# Side-chain replacements in a minibinder for a phage tail protein

The starting design is a helical minibinder of 79 residues that lays its first helix across strands and loops of its target, a phage tail protein.

Target sequence, possibly a single domain: MTLNELMAVPYLDHGRDEHGLDCWGFVRLVRHLHHGFPLLDSFGTVDPDDKAGMTDAYHQLVGGYVETAPIDGAIACHLIEDTLVHVGVVVNENGLKVAQTGRKMGRPWLCRLSDFERMSLITRYYIEHDCTSGLSQQAQS

Starting binder: SKDLRNALMVYSNMMYYGLPFDATEDEFFDYAKDFFAKQGMTLDDKEVSAKIYNAHMKVHKENLSVKLLEKILKEVLGQ

Here is the predicted structure of the unmutated complex.
Amino acid sequence: MTLNELMAVPYLDHGRDEHGLDCWGFVRLVRHLHHGFPLLDSFGTVDPDDKAGMTDAYHQLVGGYVETAPIDGAIACHLIEDTLVHVGVVVNENGLKVAQTGRKMGRPWLCRLSDFERMSLITRYYIEHDCTSGLSQQAQS
Amino acid sequence: SKDLRNALMVYSNMMYYGLPFDATEDEFFDYAKDFFAKQGMTLDDKEVSAKIYNAHMKVHKENLSVKLLEKILKEVLGQ
Repeated sequence: MTLNELMAVPYLDHGRDEHGLDCWGFVRLVRHLHHGFPLLDSFGTVDPDDKAGMTDAYHQLVGGYVETAPIDGAIACHLIEDTLVHVGVVVNENGLKVAQTGRKMGRPWLCRLSDFERMSLITRYYIEHDCTSGLSQQAQS
Repeated sequence: SKDLRNALMVYSNMMYYGLPFDATEDEFFDYAKDFFAKQGMTLDDKEVSAKIYNAHMKVHKENLSVKLLEKILKEVLGQ
């Protein structure tokens, strides 16, 4: 699926495929199918309203990843203290943007980095620590 | 504090997943109470809920940052 096709997939709580995606499912498929990164762990059916469950998944993720600048393919995380409240993915669509989805909009949308960062106390970006994945990333810009 | 952190999480959830920002104060109280309960916390004071609601609506209506919302909430919650 292309990025344009992924941007047409409706939001679905616990969605992990082309028929419906939640915030994490969308990040997984964009990074895998558009950027070419290995498919991220599903973390099961984490409920977006369950911030403790989202935070547990975040802690597992960051153990294998490094904080980075908002580069193409980076996972964009909204945090309130140590609680993960929302995720998106950085894409290069006429400049760096955050691609994200949510129940309220019902489908994915793009926003400027500054707009994404205004909507949280803390915004952090993560990329794989794996040197092989890191080299592949640089080739995609 | 617990009230500050939870009020900020409610705002974040309303941006992406939750109650529309055109909701009434009473609708907000019901939503926020349920959201706090899902986080293992309690919001049962309607006056506190009204203060949070007014801060949320101001920040959203004026397209202000969550960092400014934190400052407003600290003031109205006495923190």

Helix 1 makes most of the contacts, from Arg5 to Tyr17. Helix 2 reaches target Asp49, while helix 4 and the loop before it meet the target from Arg118 to Leu121.

All structures and changes in binding here come from computation, not measurement. Each mutant carries one replacement and is compared with the template, the best design so far.

## Asparagine 63 to aspartate

Binder Asn63, in a loop, hydrogen-bonds to target Arg118. What does a negative charge do here?

Prediction: The replacement is expected to make little difference. Asp63 forms a salt bridge and a backbone hydrogen bond with Arg118, but the cost of shedding water may offset the attraction.

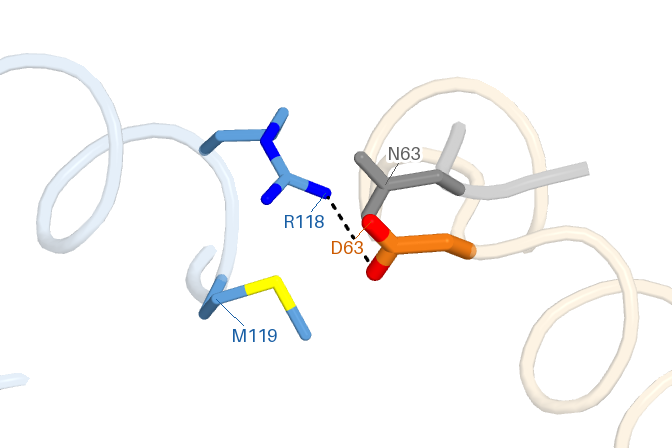
Asparagine 63 to aspartate, with the old side chain gray, the new one orange, and target Arg118 and Met119 blue. Here and below, any dashes link polar atoms that lie close in one sampled model; only those that persist from model to model count as bonds in the text.

## Glutamine 39 to asparagine

From helix 2, binder Gln39 hydrogen-bonds to the backbone of target Asp49. What if the amide has a shorter reach?

Prediction: The change is predicted to be tolerated. Asn39 only grazes target Asp49, Lys51 and Ala52, so the lost bond probably contributes little.

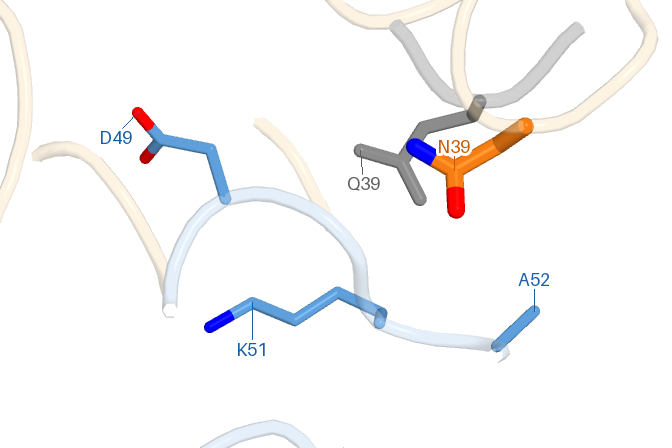
Glutamine 39 to asparagine, beside target Asp49, Lys51 and Ala52.

## Tyrosine 16 to alanine

Binder Tyr16, in helix 1, rests against target His78, His86 and Trp109, and its backbone bonds to those of target Arg103 and Lys104. What happens without the ring?

Prediction: This mutant is expected to be a far weaker binder. It cannot be placed reliably on the target, perhaps because a methyl group cannot cover those aromatic side chains.

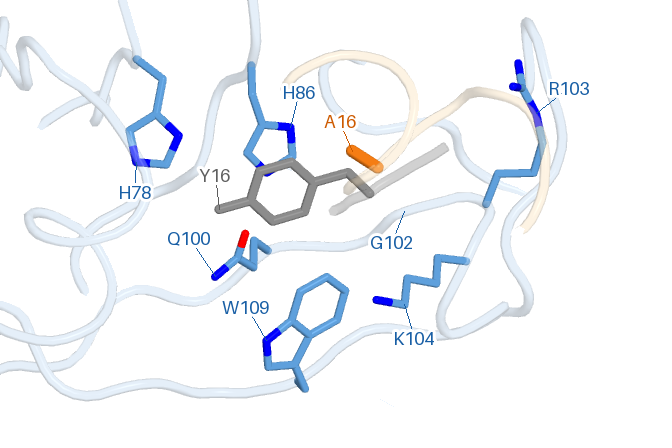
Tyrosine 16 to alanine, among target His78, His86 and Trp109.

## Leucine 8 to glycine

Binder Leu8, also in helix 1, lies against target Ile80. How does glycine fare there?

Prediction: It is predicted to be severely damaging, and no dependable arrangement of the complex emerges. Glycine removes a hydrophobic contact and tends to loosen helices; either could contribute.

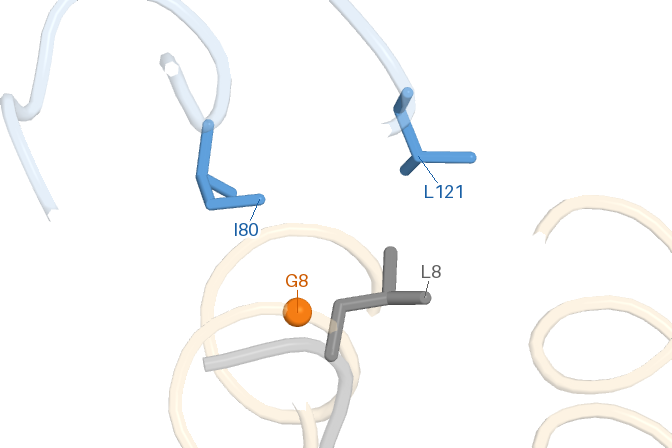
Leucine 8 to glycine, near target Ile80 and Leu121.

## Lysine 67 to phenylalanine

In helix 4, binder Lys67 touches target Leu121. Does an aromatic ring change matters?

Prediction: Expected binding stays about the same. Phe67 also meets Leu121, suggesting that lysine's hydrocarbon stem already serves this contact.

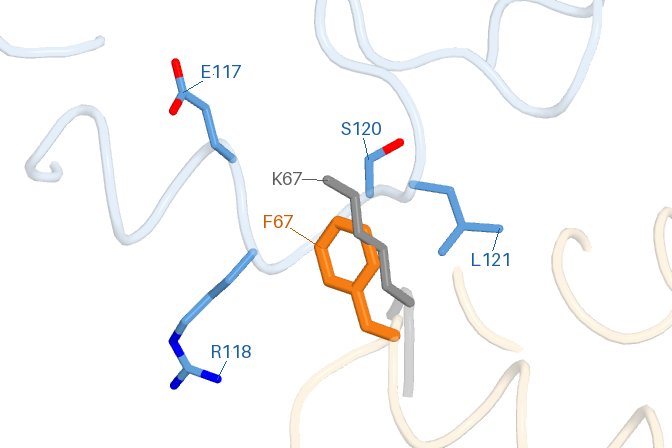
Lysine 67 to phenylalanine, near target Ser120 and Leu121.

## Arginine 5 to histidine

Binder Arg5, early in helix 1, forms a salt bridge with target Glu81. What follows from a shorter, mostly uncharged side chain?

Prediction: Histidine is predicted to be tolerated. It touches target Ile80 and Glu81 and hydrogen-bonds to target Thr83, which may compensate for the bridge.

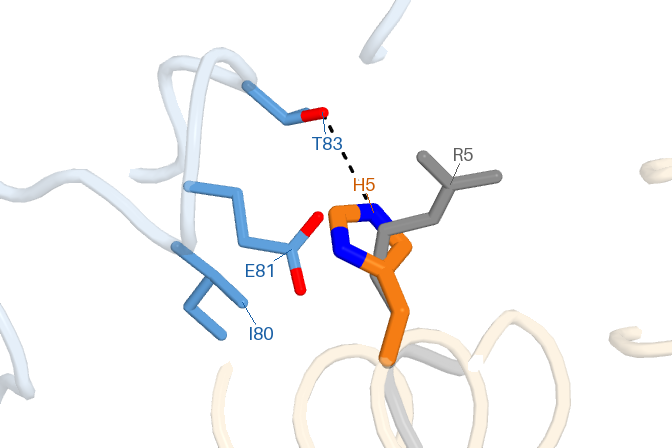
Arginine 5 to histidine, beside target Ile80, Glu81 and Thr83.

## Leucine 64 to glutamate

Binder Leu64, in a loop, only brushes target Arg118 and Met119. How does an acid do there?

Prediction: Glutamate is expected to hurt, and the binder's placement becomes uncertain. Leucine's faint contacts do not explain this; it may support the binder's own fold.

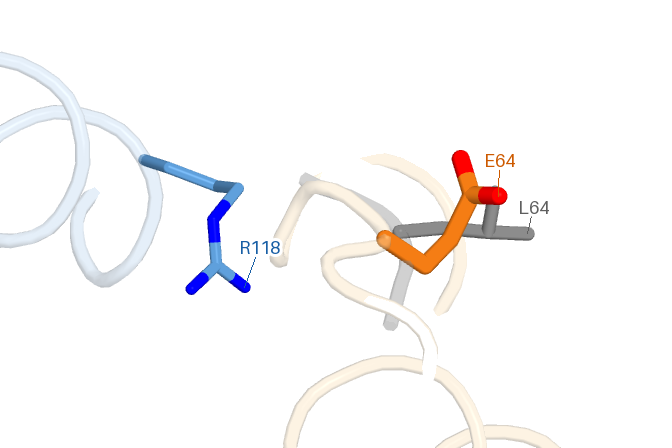
Leucine 64 to glutamate, near target Arg118.

## Methionine 15 to arginine

Binder Met15, in helix 1, leans on target Met119. What if it becomes charged?

Prediction: The mutant is about level with the template by the score. Arg15 still meets Met119, plausibly through its long nonpolar stem.

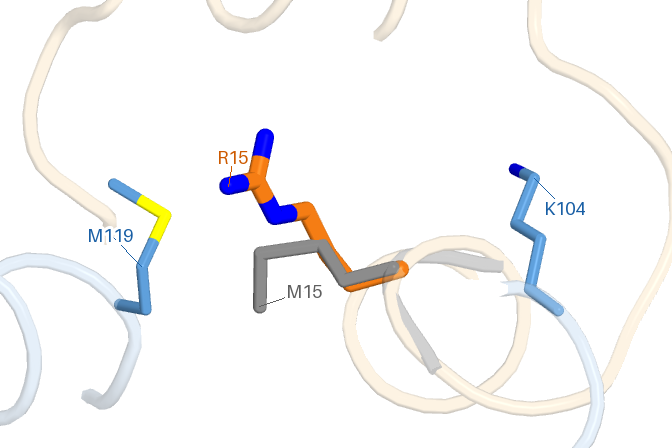
Methionine 15 to arginine, with target Lys104 and Met119.

## Tyrosine 17 to asparagine

In helix 1, binder Tyr17 contacts target Tyr11, Cys23, Pro48 and Arg103 and hydrogen-bonds to target His86. How does a small amide compare?

Prediction: Little change in binding is expected. Asn17 keeps a backbone hydrogen bond to target Arg103, lies against it and also bonds to its backbone. That may offset the ring's lost contacts.

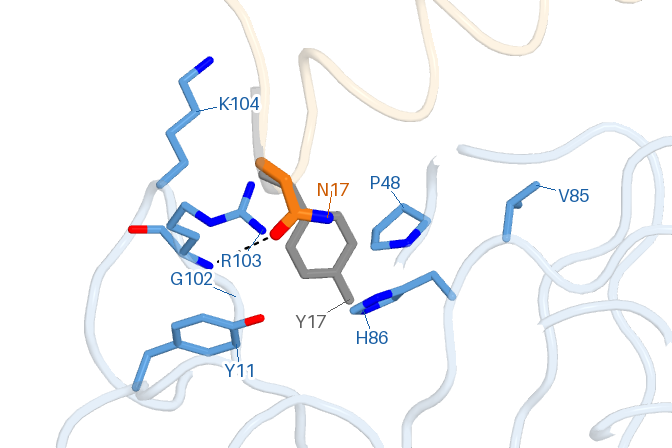
Tyrosine 17 to asparagine, among target Tyr11, Pro48, His86 and Arg103.

## Glutamate 70 to isoleucine

Binder Glu70, in helix 4, sits against target Leu121. What does a branched hydrocarbon do here?

Prediction: This mutant is predicted to bind more weakly, with no trustworthy model of its contacts. Possibly glutamate suits the helix or the surrounding water better.

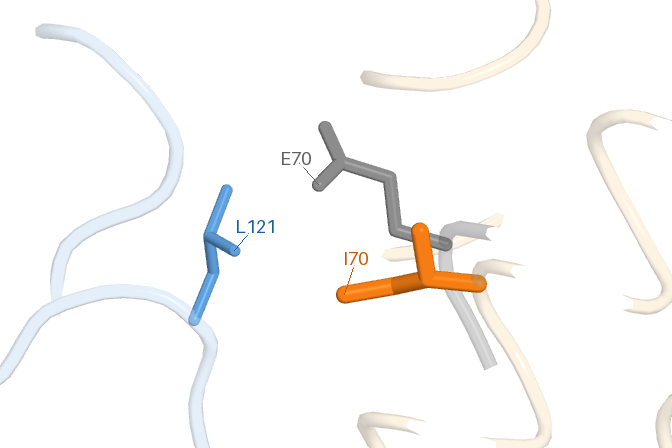
Glutamate 70 to isoleucine, beside target Leu121.

## Leucine 19 to methionine

Binder Leu19, in a loop, scarcely reaches target Lys104. Does a more flexible side chain matter?

Prediction: Methionine is expected to be neutral. It remains peripheral, and a hydrogen bond appearing between binder Arg5 and target Thr83 brings no evident benefit.

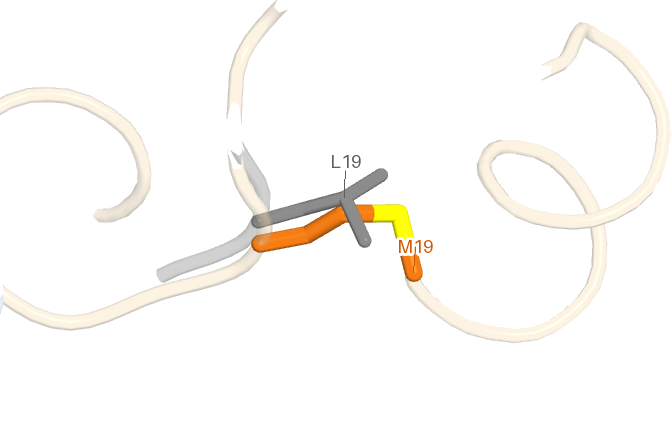
Leucine 19 to methionine, with no target residue close enough to draw.

## Asparagine 13 to aspartate

Binder Asn13, in helix 1, hydrogen-bonds to target Asp49 and Lys51. What happens to a negative charge placed between an acid and a base?

Prediction: Aspartate is predicted to be advantageous, and this mutant replaces the starting design as the template. Asp13 forms a salt bridge with Lys51, which apparently outweighs repulsion from nearby Asp49.

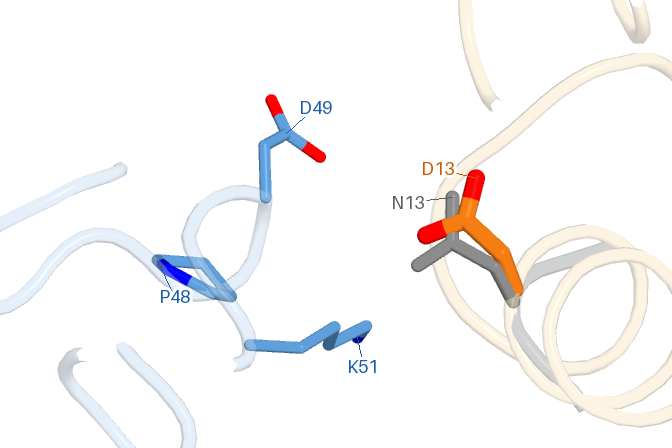
Asparagine 13 to aspartate, beside target Pro48, Asp49 and Lys51.

## Methionine 15 to leucine

Return to binder Met15, against target Met119. How does a shorter, branched side chain compare?

Prediction: Leucine is expected to help and joins Asp13 in the template. It keeps the Met119 contact, while binder Asn63 gains a backbone hydrogen bond to target Arg118. Being less flexible, leucine may give up less freedom on binding.

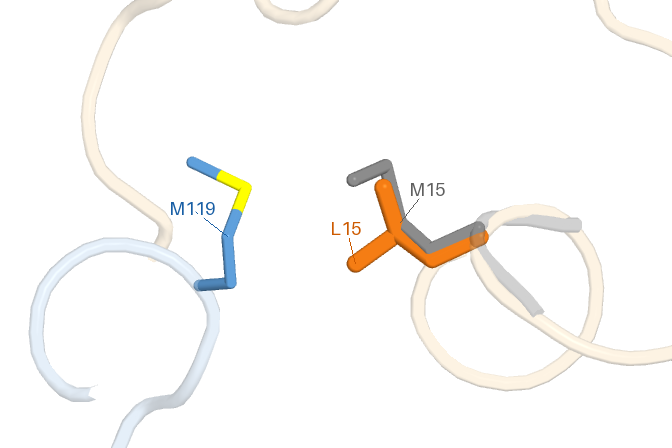
Methionine 15 to leucine, beside target Met119.

## Tyrosine 16 to valine

Binder Tyr16 spans target His78, His86 and Trp109. What about a compact hydrophobic residue?

Prediction: Valine is inferior by the score. It keeps His86 and the backbone bonds but loses His78 and Trp109. Binder Asn63 also releases target Arg118, and binder Lys67 leaves target Leu121, so the ring may help seat the whole binder.

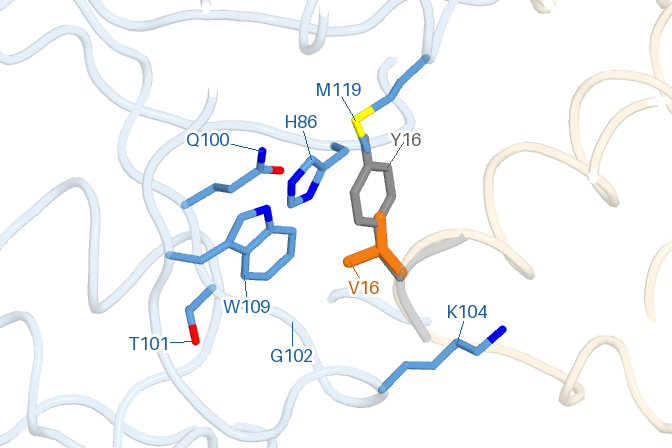
Tyrosine 16 to valine, near target His86, Lys104 and Trp109.

## Leucine 8 to arginine

Binder Leu8 faces target Ile80. How does a long, charged side chain fare?

Prediction: Much weaker binding is predicted, without a reliable placement. Arginine suits helices, so this result and glycine's together suggest a need for nonpolar packing here.

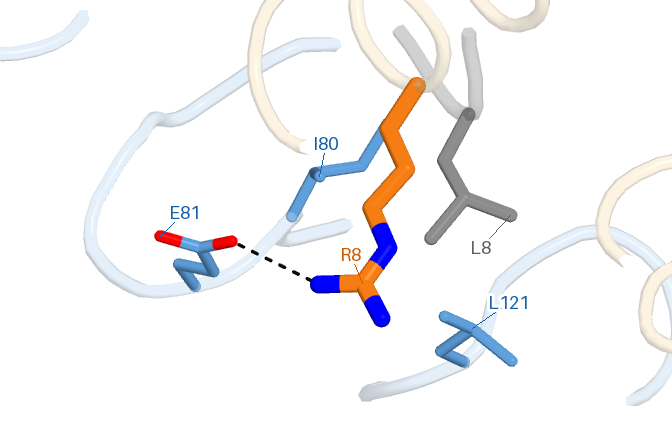
Leucine 8 to arginine, near target Ile80, Glu81 and Leu121.

## Arginine 5 to histidine, revisited

Binder Arg5 now hydrogen-bonds to target Thr83 besides pairing with target Glu81. How does histidine compare in this setting?

Prediction: Again it is expected to be tolerated, and the template keeps arginine. His5 meets target Ile80, Glu81 and Thr83 as before. Elsewhere, binder Met9 gains contact with target Val85, and binder Lys67 trades packing against target Leu121 for a bond to its backbone. These shifts seem to balance.

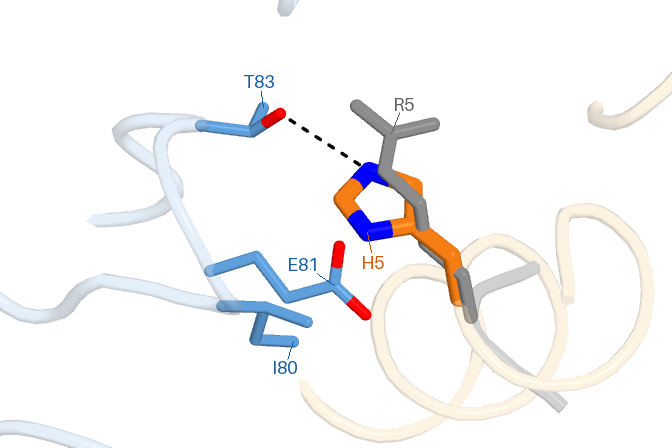
Arginine 5 to histidine, with target Ile80, Glu81 and Thr83.

## Leucine 68 to glutamate

Binder Leu68, in helix 4, has no lasting contact with the target. What does a charge do there?

Prediction: The mutant is predicted to bind more tightly and becomes the template. Glu68 makes no consistent contact either, so the interface offers no explanation. An effect on the binder's helix or overall charge is possible.

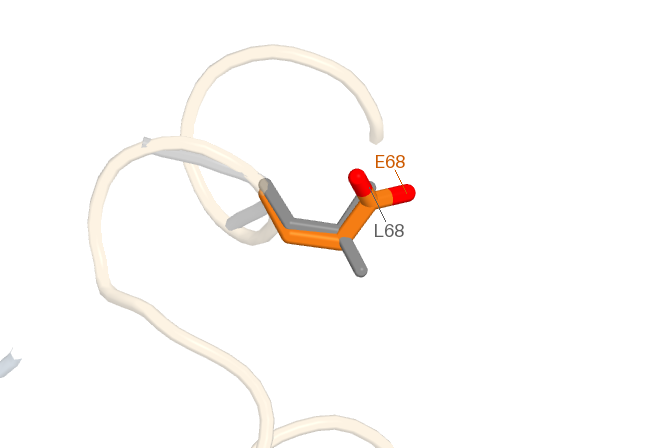
Leucine 68 to glutamate, with no target residue near enough to show.

## Phenylalanine 35 to valine

In the template, binder Phe35 of helix 2 rests on target Lys51. What if it shrinks?

Prediction: Valine is expected to hurt. It loses steady contact with the target, and binder Arg5 loses a salt bridge to target Asp82. The ring may steady Lys51 or support the binder's core.

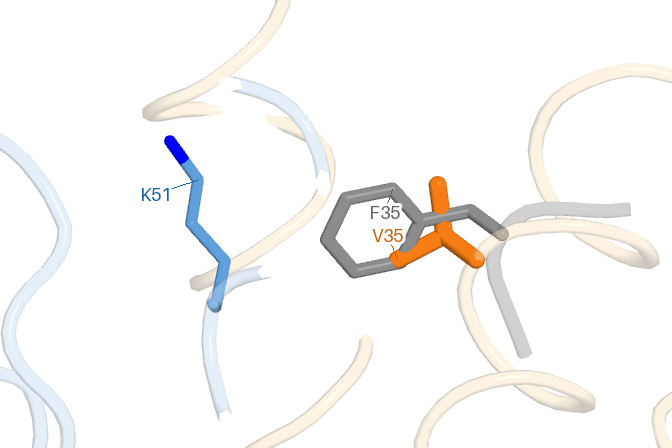
Phenylalanine 35 to valine, beside target Lys51.

## Leucine 15 to methionine

Binder Leu15 touches target Met119. With binder Glu68 present, what does restoring methionine do?

Prediction: The mutant is expected to be a weaker binder, so leucine stays. Both residues reach Met119, which suggests a difference in fit or flexibility.

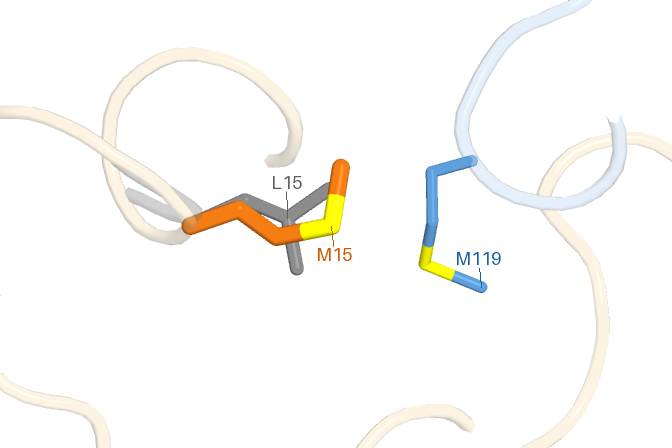
Leucine 15 to methionine, beside target Met119.

## What this target wants

The best design overall carries asparagine 13 to aspartate, methionine 15 to leucine and leucine 68 to glutamate. It is predicted to bind far more tightly than the start, with a confidently modelled interface.

Final binder: SKDLRNALMVYSDMLYYGLPFDATEDEFFDYAKDFFAKQGMTLDDKEVSAKIYNAHMKVHKENLSVKELEKILKEVLGQ

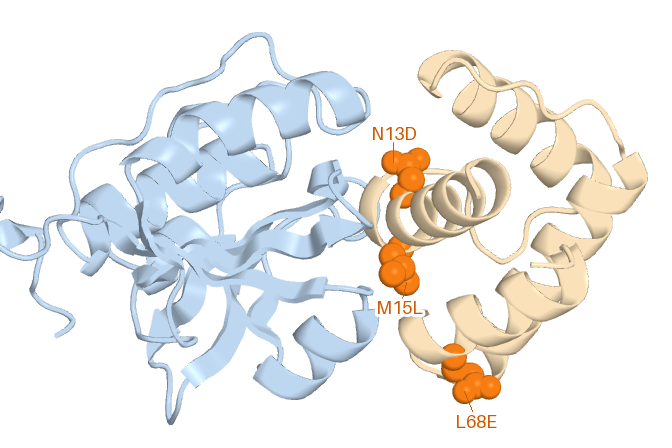
The final complex, with the target pale blue, the binder pale orange and side chains that differ from the start as orange spheres.

The predictions favor an interface carried by binder helix 1: leucine at 8 against target Ile80, tyrosine at 16 across target His78, His86 and Trp109, aspartate at 13 paired with target Lys51, and leucine at 15 against target Met119. Elsewhere in the binder they favor aromatic Phe35, nonpolar Leu64 and glutamates at 68 and 70, although contacts explain these only partly.

Binder positions 5, 17, 19, 39, 63 and 67 accept the replacements tried, without predicted gain. The changes to avoid above all are stripping or charging the side chain at 8 and removing the ring at 16.